User: The target is the glyoxalase-related protein domain-containing protein from the Pseudomonas aeruginosa group.

Target sequence: MQTIESLKSQAKRLRTHFSAQNIELSHSQTLEAIAVIHGFKDWNTASALSPKKIKYPTTDESVEQLRERFNDMARTYATKPEGSPLSDEEKTEVKILLHQLGVAAKRQQTLS

Starting nanobody, numbered sequentially like the target: EVQLVESGGGLVQAGGSLRLSCVASGITLSRPATAWYRQPPGNERDWVATIFLGRLFYADSVKGRFTVSRDNAKNTLYLQMNSLEPEDTATYYCWDHSNMIWGQGTLVTVSS

Advisor: All structures and outcomes here are computed, with each verdict coming from a predicted interface rather than an experiment.

User: What does p.Thr50Ile/p.Phe57Tyr/p.Tyr58Leu do in the binder's CDR2?

Advisor: Predicted affinity falls sharply. Originally, Thr50 rests on the target's Leu98, Phe57 lies against its Leu86, Lys91 and Val94, and Tyr58 grazes its Lys95. The variant has no reliable binding pose, and this round cannot separate the three changes.

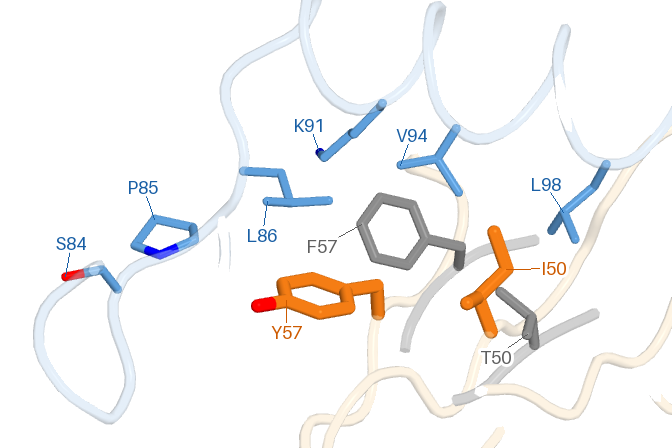
Changes p.Thr50Ile/p.Phe57Tyr near target Leu86, Lys91, Val94 and Leu98, with old side chains gray, new ones orange and target residues blue. Throughout, dashed lines are the polar contacts of just the one model drawn; the text follows the consensus of the predictions, so the two can differ.

User: And p.Phe57Gly?

Advisor: It is predicted to be severely damaging. Glycine removes the ring that covers the target's Leu86, Lys91 and Val94, and no dependable pose emerges. That largely nonpolar patch probably needs a substantial side chain against it.

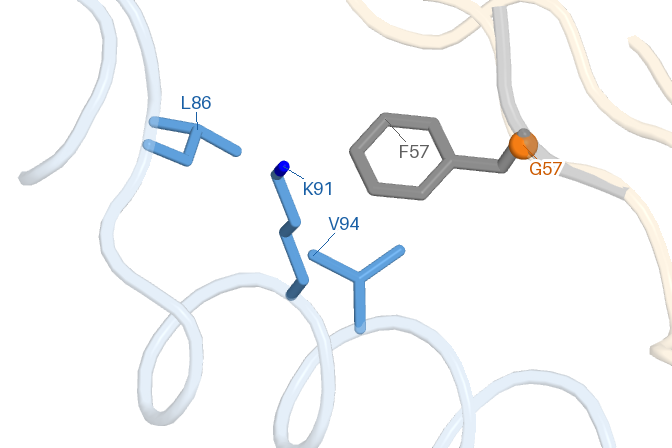
Change p.Phe57Gly, laid onto the earlier design's pose, with target Leu86, Lys91 and Val94.

User: What about p.Ala33Gly/p.Leu53Ser/p.Ser98Gly, across all three CDRs?

Advisor: This is expected to reduce affinity. In the starting design, still the incumbent, Ala33 touches the target's Phe70, Leu53 meets its Ala74, Tyr77 and Ala78, and the Ser98 backbone hydrogen-bonds to its Arg67. The new pose is uncertain, but lost nonpolar surface and looser loops could both contribute.

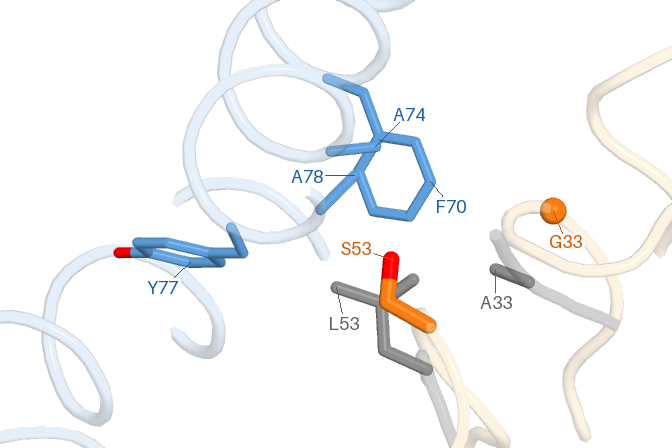
Changes p.Ala33Gly/p.Leu53Ser with target Phe70, Ala74, Tyr77 and Ala78.

User: How does p.Phe57Tyr fare alone?

Advisor: The variant is predicted to bind far more weakly, with no trustworthy pose. Tyrosine adds only a hydroxyl, so the site by the target's Leu86, Lys91 and Val94 may lack room or a partner for that polar group. This change could account for the first round's result by itself.

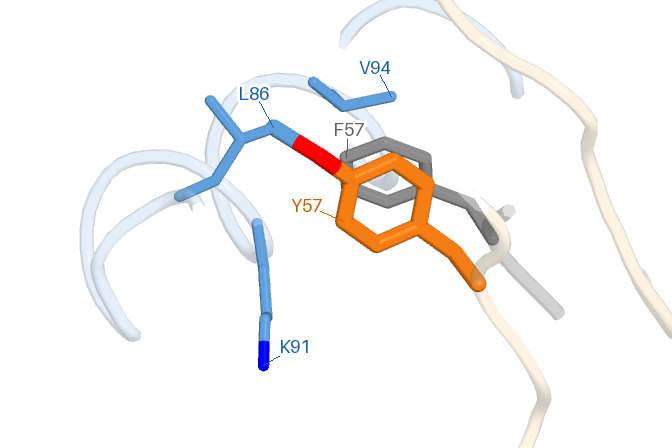
Change p.Phe57Tyr with target Leu86, Lys91 and Val94.

User: What happens with p.Arg55Met in CDR2?

Advisor: It is expected to hurt. Arg55 hydrogen-bonds to the backbone of Ser84 and leans on Leu86, both in a target loop. Methionine is also long but cannot donate that bond, a plausible cause, although the variant's pose is unresolved.

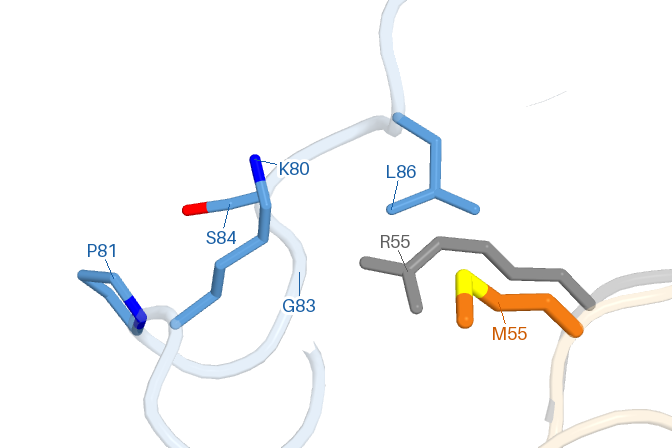
Change p.Arg55Met with the target loop around Ser84 and Leu86.

User: And p.Thr50Val?

Advisor: Predicted affinity rises, and this becomes the incumbent. Val50 sits on the target's Leu98 as threonine does, but a methyl replaces the hydroxyl, probably a better match for leucine. The binder's Asp46 and Trp47 also gain contact with the target's His99, while Phe57 and Met100 give up some packing.

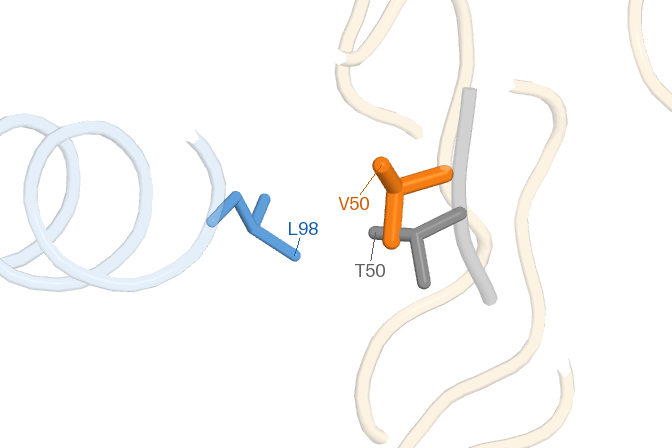
Change p.Thr50Val with target Leu98.

User: What does p.His97Leu do in CDR3?

Advisor: It is predicted to be tolerated, with no real gain, so the incumbent stays. His97 touches the target's Arg67 and Phe70 and hydrogen-bonds to its Asn71. Leucine keeps only Phe70, suggesting that the hydrogen bond is dispensable or that nonpolar packing makes up for it.

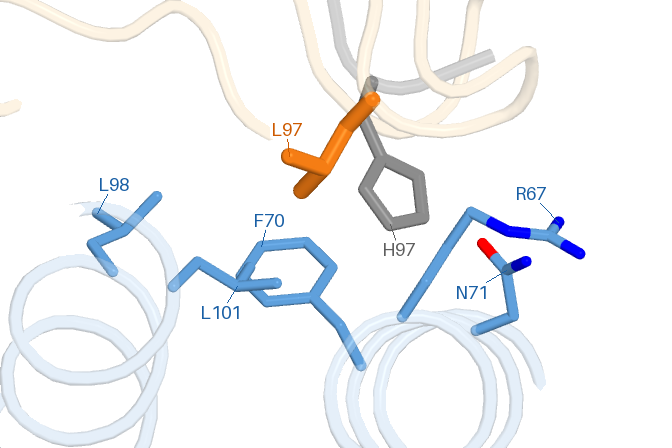
Change p.His97Leu with target Arg67, Phe70 and Asn71.

User: How about p.Leu53Ser/p.Leu56Arg/p.His97Asp?

Advisor: Together they are expected to reduce affinity. Ser53 loses the target's Tyr77 and Ala78 and merely brushes its Ala74. Asp97 stays against the target's Arg67 but leaves its Phe70 and Asn71, while binder position 56 makes no lasting contact either way. Lost packing is a likely cause, though no single change can be blamed.

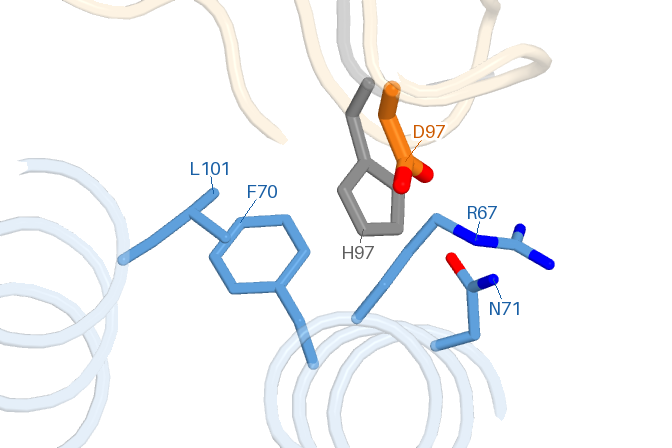
Change p.His97Asp with target Arg67, Phe70 and Asn71.

User: And p.Leu53Trp?

Advisor: Predicted affinity falls. Tryptophan keeps the target's Ala78 and forms hydrogen bonds with the backbone of its Ala74 and Gly83, but loses its Tyr77. The binder's Pro32 also leaves the target's Phe70 and Ala74, so the bulky ring may disturb the fit nearby.

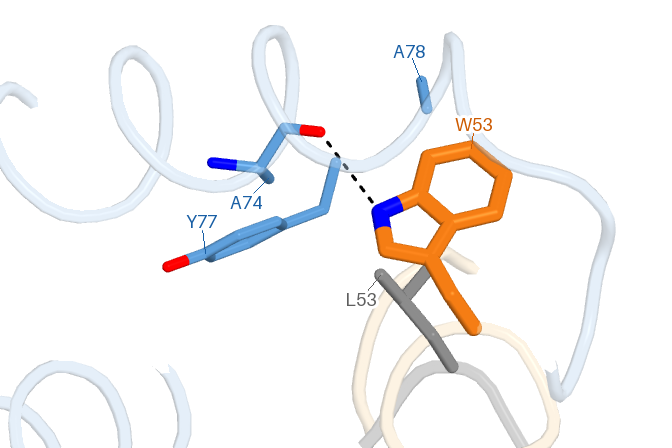
Change p.Leu53Trp with target Ala74, Tyr77 and Ala78.

User: What about p.Pro32Arg/p.His97Leu/p.Ser98Met, in CDR1 and CDR3?

Advisor: The combination is expected to enhance affinity and becomes the incumbent. Met98 reaches the target's Phe70 and Ala74, where serine has no stable contact. Pro32 previously covers those residues, whereas Arg32 only skims the surface. Leu97 now meets the target's Phe70 and Leu98. CDR3 seems to take over this hydrophobic patch, but the credit is shared, and p.His97Leu alone is neutral.

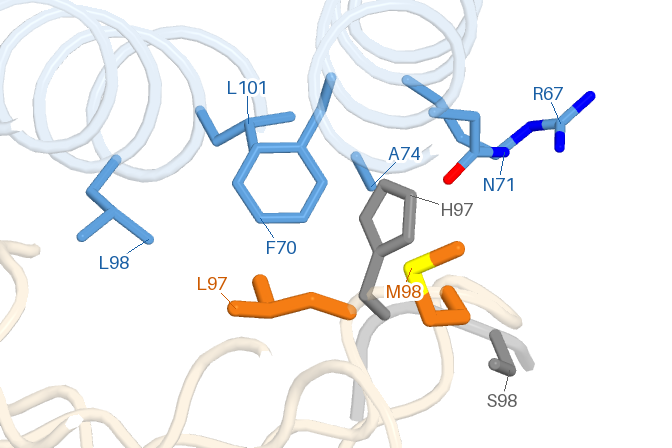
Changes p.His97Leu/p.Ser98Met with target Phe70, Asn71, Ala74 and Leu98.

User: What does p.Trp95Val do at the base of CDR3?

Advisor: It is predicted to be advantageous and is carried forward. Trp95 lies against the target's Leu101 and Ala105, while valine makes no persistent contact. The binder's Phe52 gains the target's Leu86. Relief of crowding is possible, but the contacts do not clearly explain the improvement.

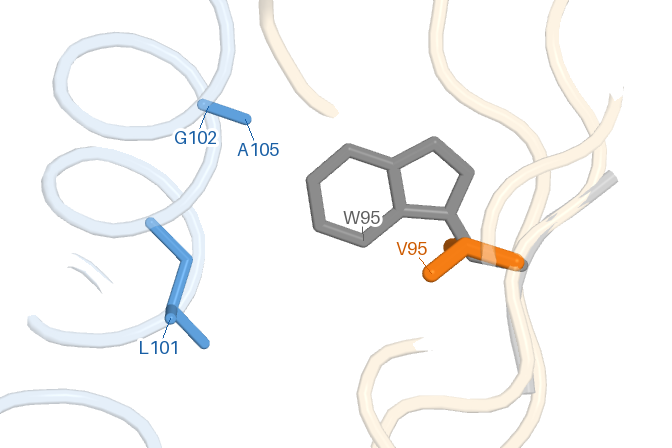
Change p.Trp95Val with target Leu101, Gly102 and Ala105.

User: And p.Arg32Met in CDR1?

Advisor: Predicted affinity is essentially unchanged, so Arg32 stays. Arginine grazes the target's Arg75 and Ala78, while methionine settles against its Ala74 and Arg75. The closer contact brings no clear benefit, suggesting that this position now matters little.

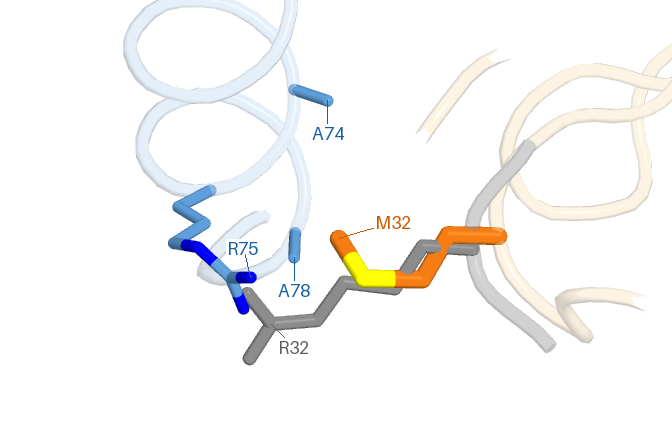
Change p.Arg32Met with target Ala74, Arg75 and Ala78.

User: How does p.Leu97Phe fare?

Advisor: The variant is predicted to bind more weakly. Phenylalanine keeps the target's Phe70 and Leu98 and adds its Leu101. However, the binder's Met98 loses the target's Ala74 and a backbone hydrogen bond to its Asn71. The larger ring may nudge this neighbor out of place.

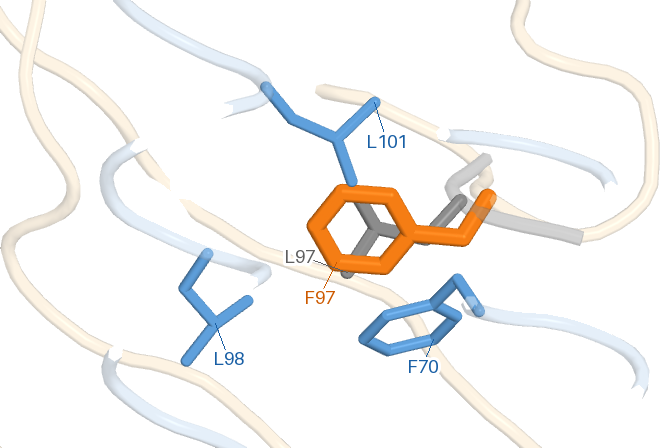
Change p.Leu97Phe with target Phe70, Leu98 and Leu101.

User: What about p.Arg55Gly?

Advisor: It is expected to hurt. Glycine loses both the hydrogen bond to the target's Ser84 backbone and the contact with its Leu86. Taken with the methionine result, this suggests the site wants both reach and a hydrogen-bond donor.

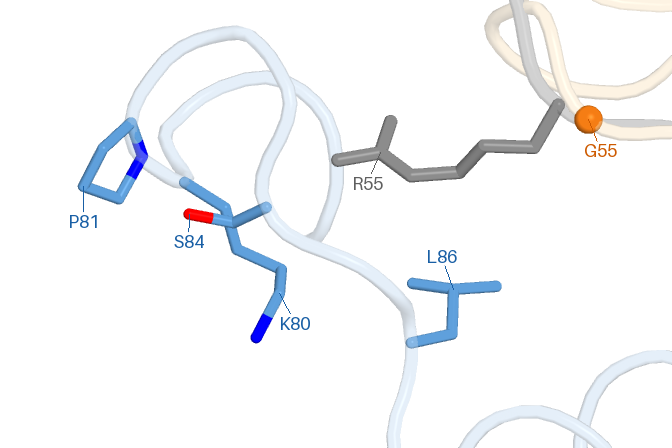
Change p.Arg55Gly with the target loop around Ser84 and Leu86.

User: And p.Phe52Tyr/p.Arg55Tyr/p.Phe57Tyr in CDR2?

Advisor: Predicted affinity falls steeply. In the incumbent, Phe52 nestles among the target's Phe70, Met73, Ala74, Tyr77, Leu86 and Val94, with Arg55 and Phe57 also meeting Leu86. The variant yields no credible pose. Since p.Phe57Tyr alone is predicted to be very damaging, the other two tyrosines cannot be judged.

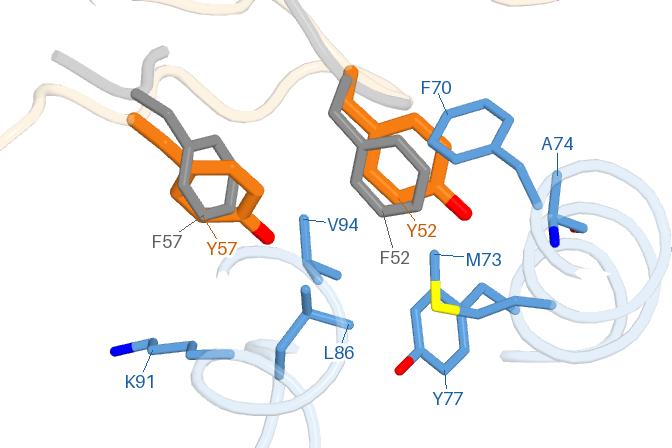
Changes p.Phe52Tyr/p.Phe57Tyr with target Phe70, Met73, Tyr77, Leu86 and Val94.

User: What happens with p.Phe52Val/p.Phe57Val/p.Leu97His?

Advisor: This is expected to reduce affinity greatly. Val52 retains only the target's Tyr77, and Val57 keeps its Val94 and Lys95 but loses its Leu86 and Lys91. His97 preserves leucine's contacts and adds the target's Leu101, while the binder's Met98 slips off Phe70. The valines probably underfill the hydrophobic site, though no change is isolated.

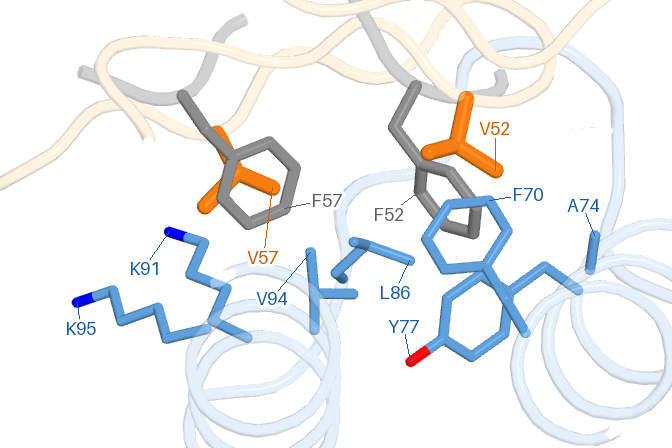
Changes p.Phe52Val/p.Phe57Val with target Phe70, Tyr77, Leu86, Lys91 and Val94.

User: Which design comes out best?

Advisor: The incumbent, carrying p.Pro32Arg/p.Thr50Val/p.Trp95Val/p.His97Leu/p.Ser98Met, is predicted to bind far more tightly than the starting nanobody, with a confidently modelled interface.

Its sequence: EVQLVESGGGLVQAGGSLRLSCVASGITLSRRATAWYRQPPGNERDWVAVIFLGRLFYADSVKGRFTVSRDNAKNTLYLQMNSLEPEDTATYYCVDLMNMIWGQGTLVTVSS

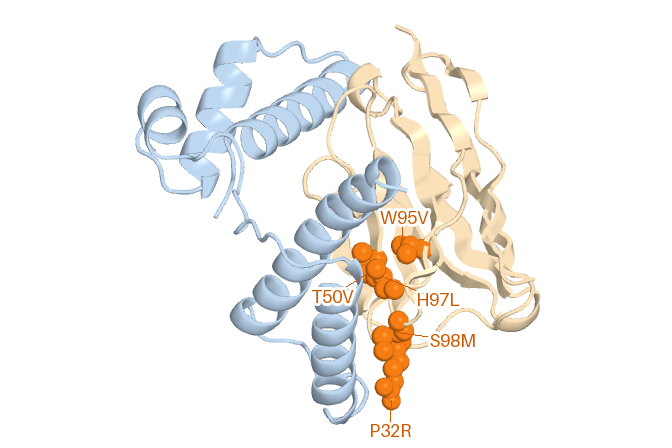
The whole final complex, with the target pale blue, the binder pale orange and side chains that differ from the start as orange spheres.

User: What does this target want from a binder?

Advisor: The predictions favor close nonpolar packing on the target's helical surface around Phe70, Ala74, Tyr77, Val94 and Leu98, extending to its loop residue Leu86. In the binder's CDR2, that means phenylalanine at 57 and probably at 52, which is never changed alone, with valine at 50 and leucine at 53. Arginine at 55 supplies a hydrogen bond to the target's Ser84 backbone.

In CDR3, they favor leucine at 97 and methionine at 98, introduced alongside Arg32, and valine over tryptophan at 95. Position 32 accepts arginine or methionine. The binder's framework adds polar contacts, untested here, including Glu44, Arg45 and Asp46 with the target's Lys106, Gln109 and His99, respectively.

The predictions argue against tyrosine or glycine at binder position 57, methionine or glycine at 55, and larger rings such as tryptophan at 53 or phenylalanine at 97, whose new contacts appear to come at their neighbors' expense.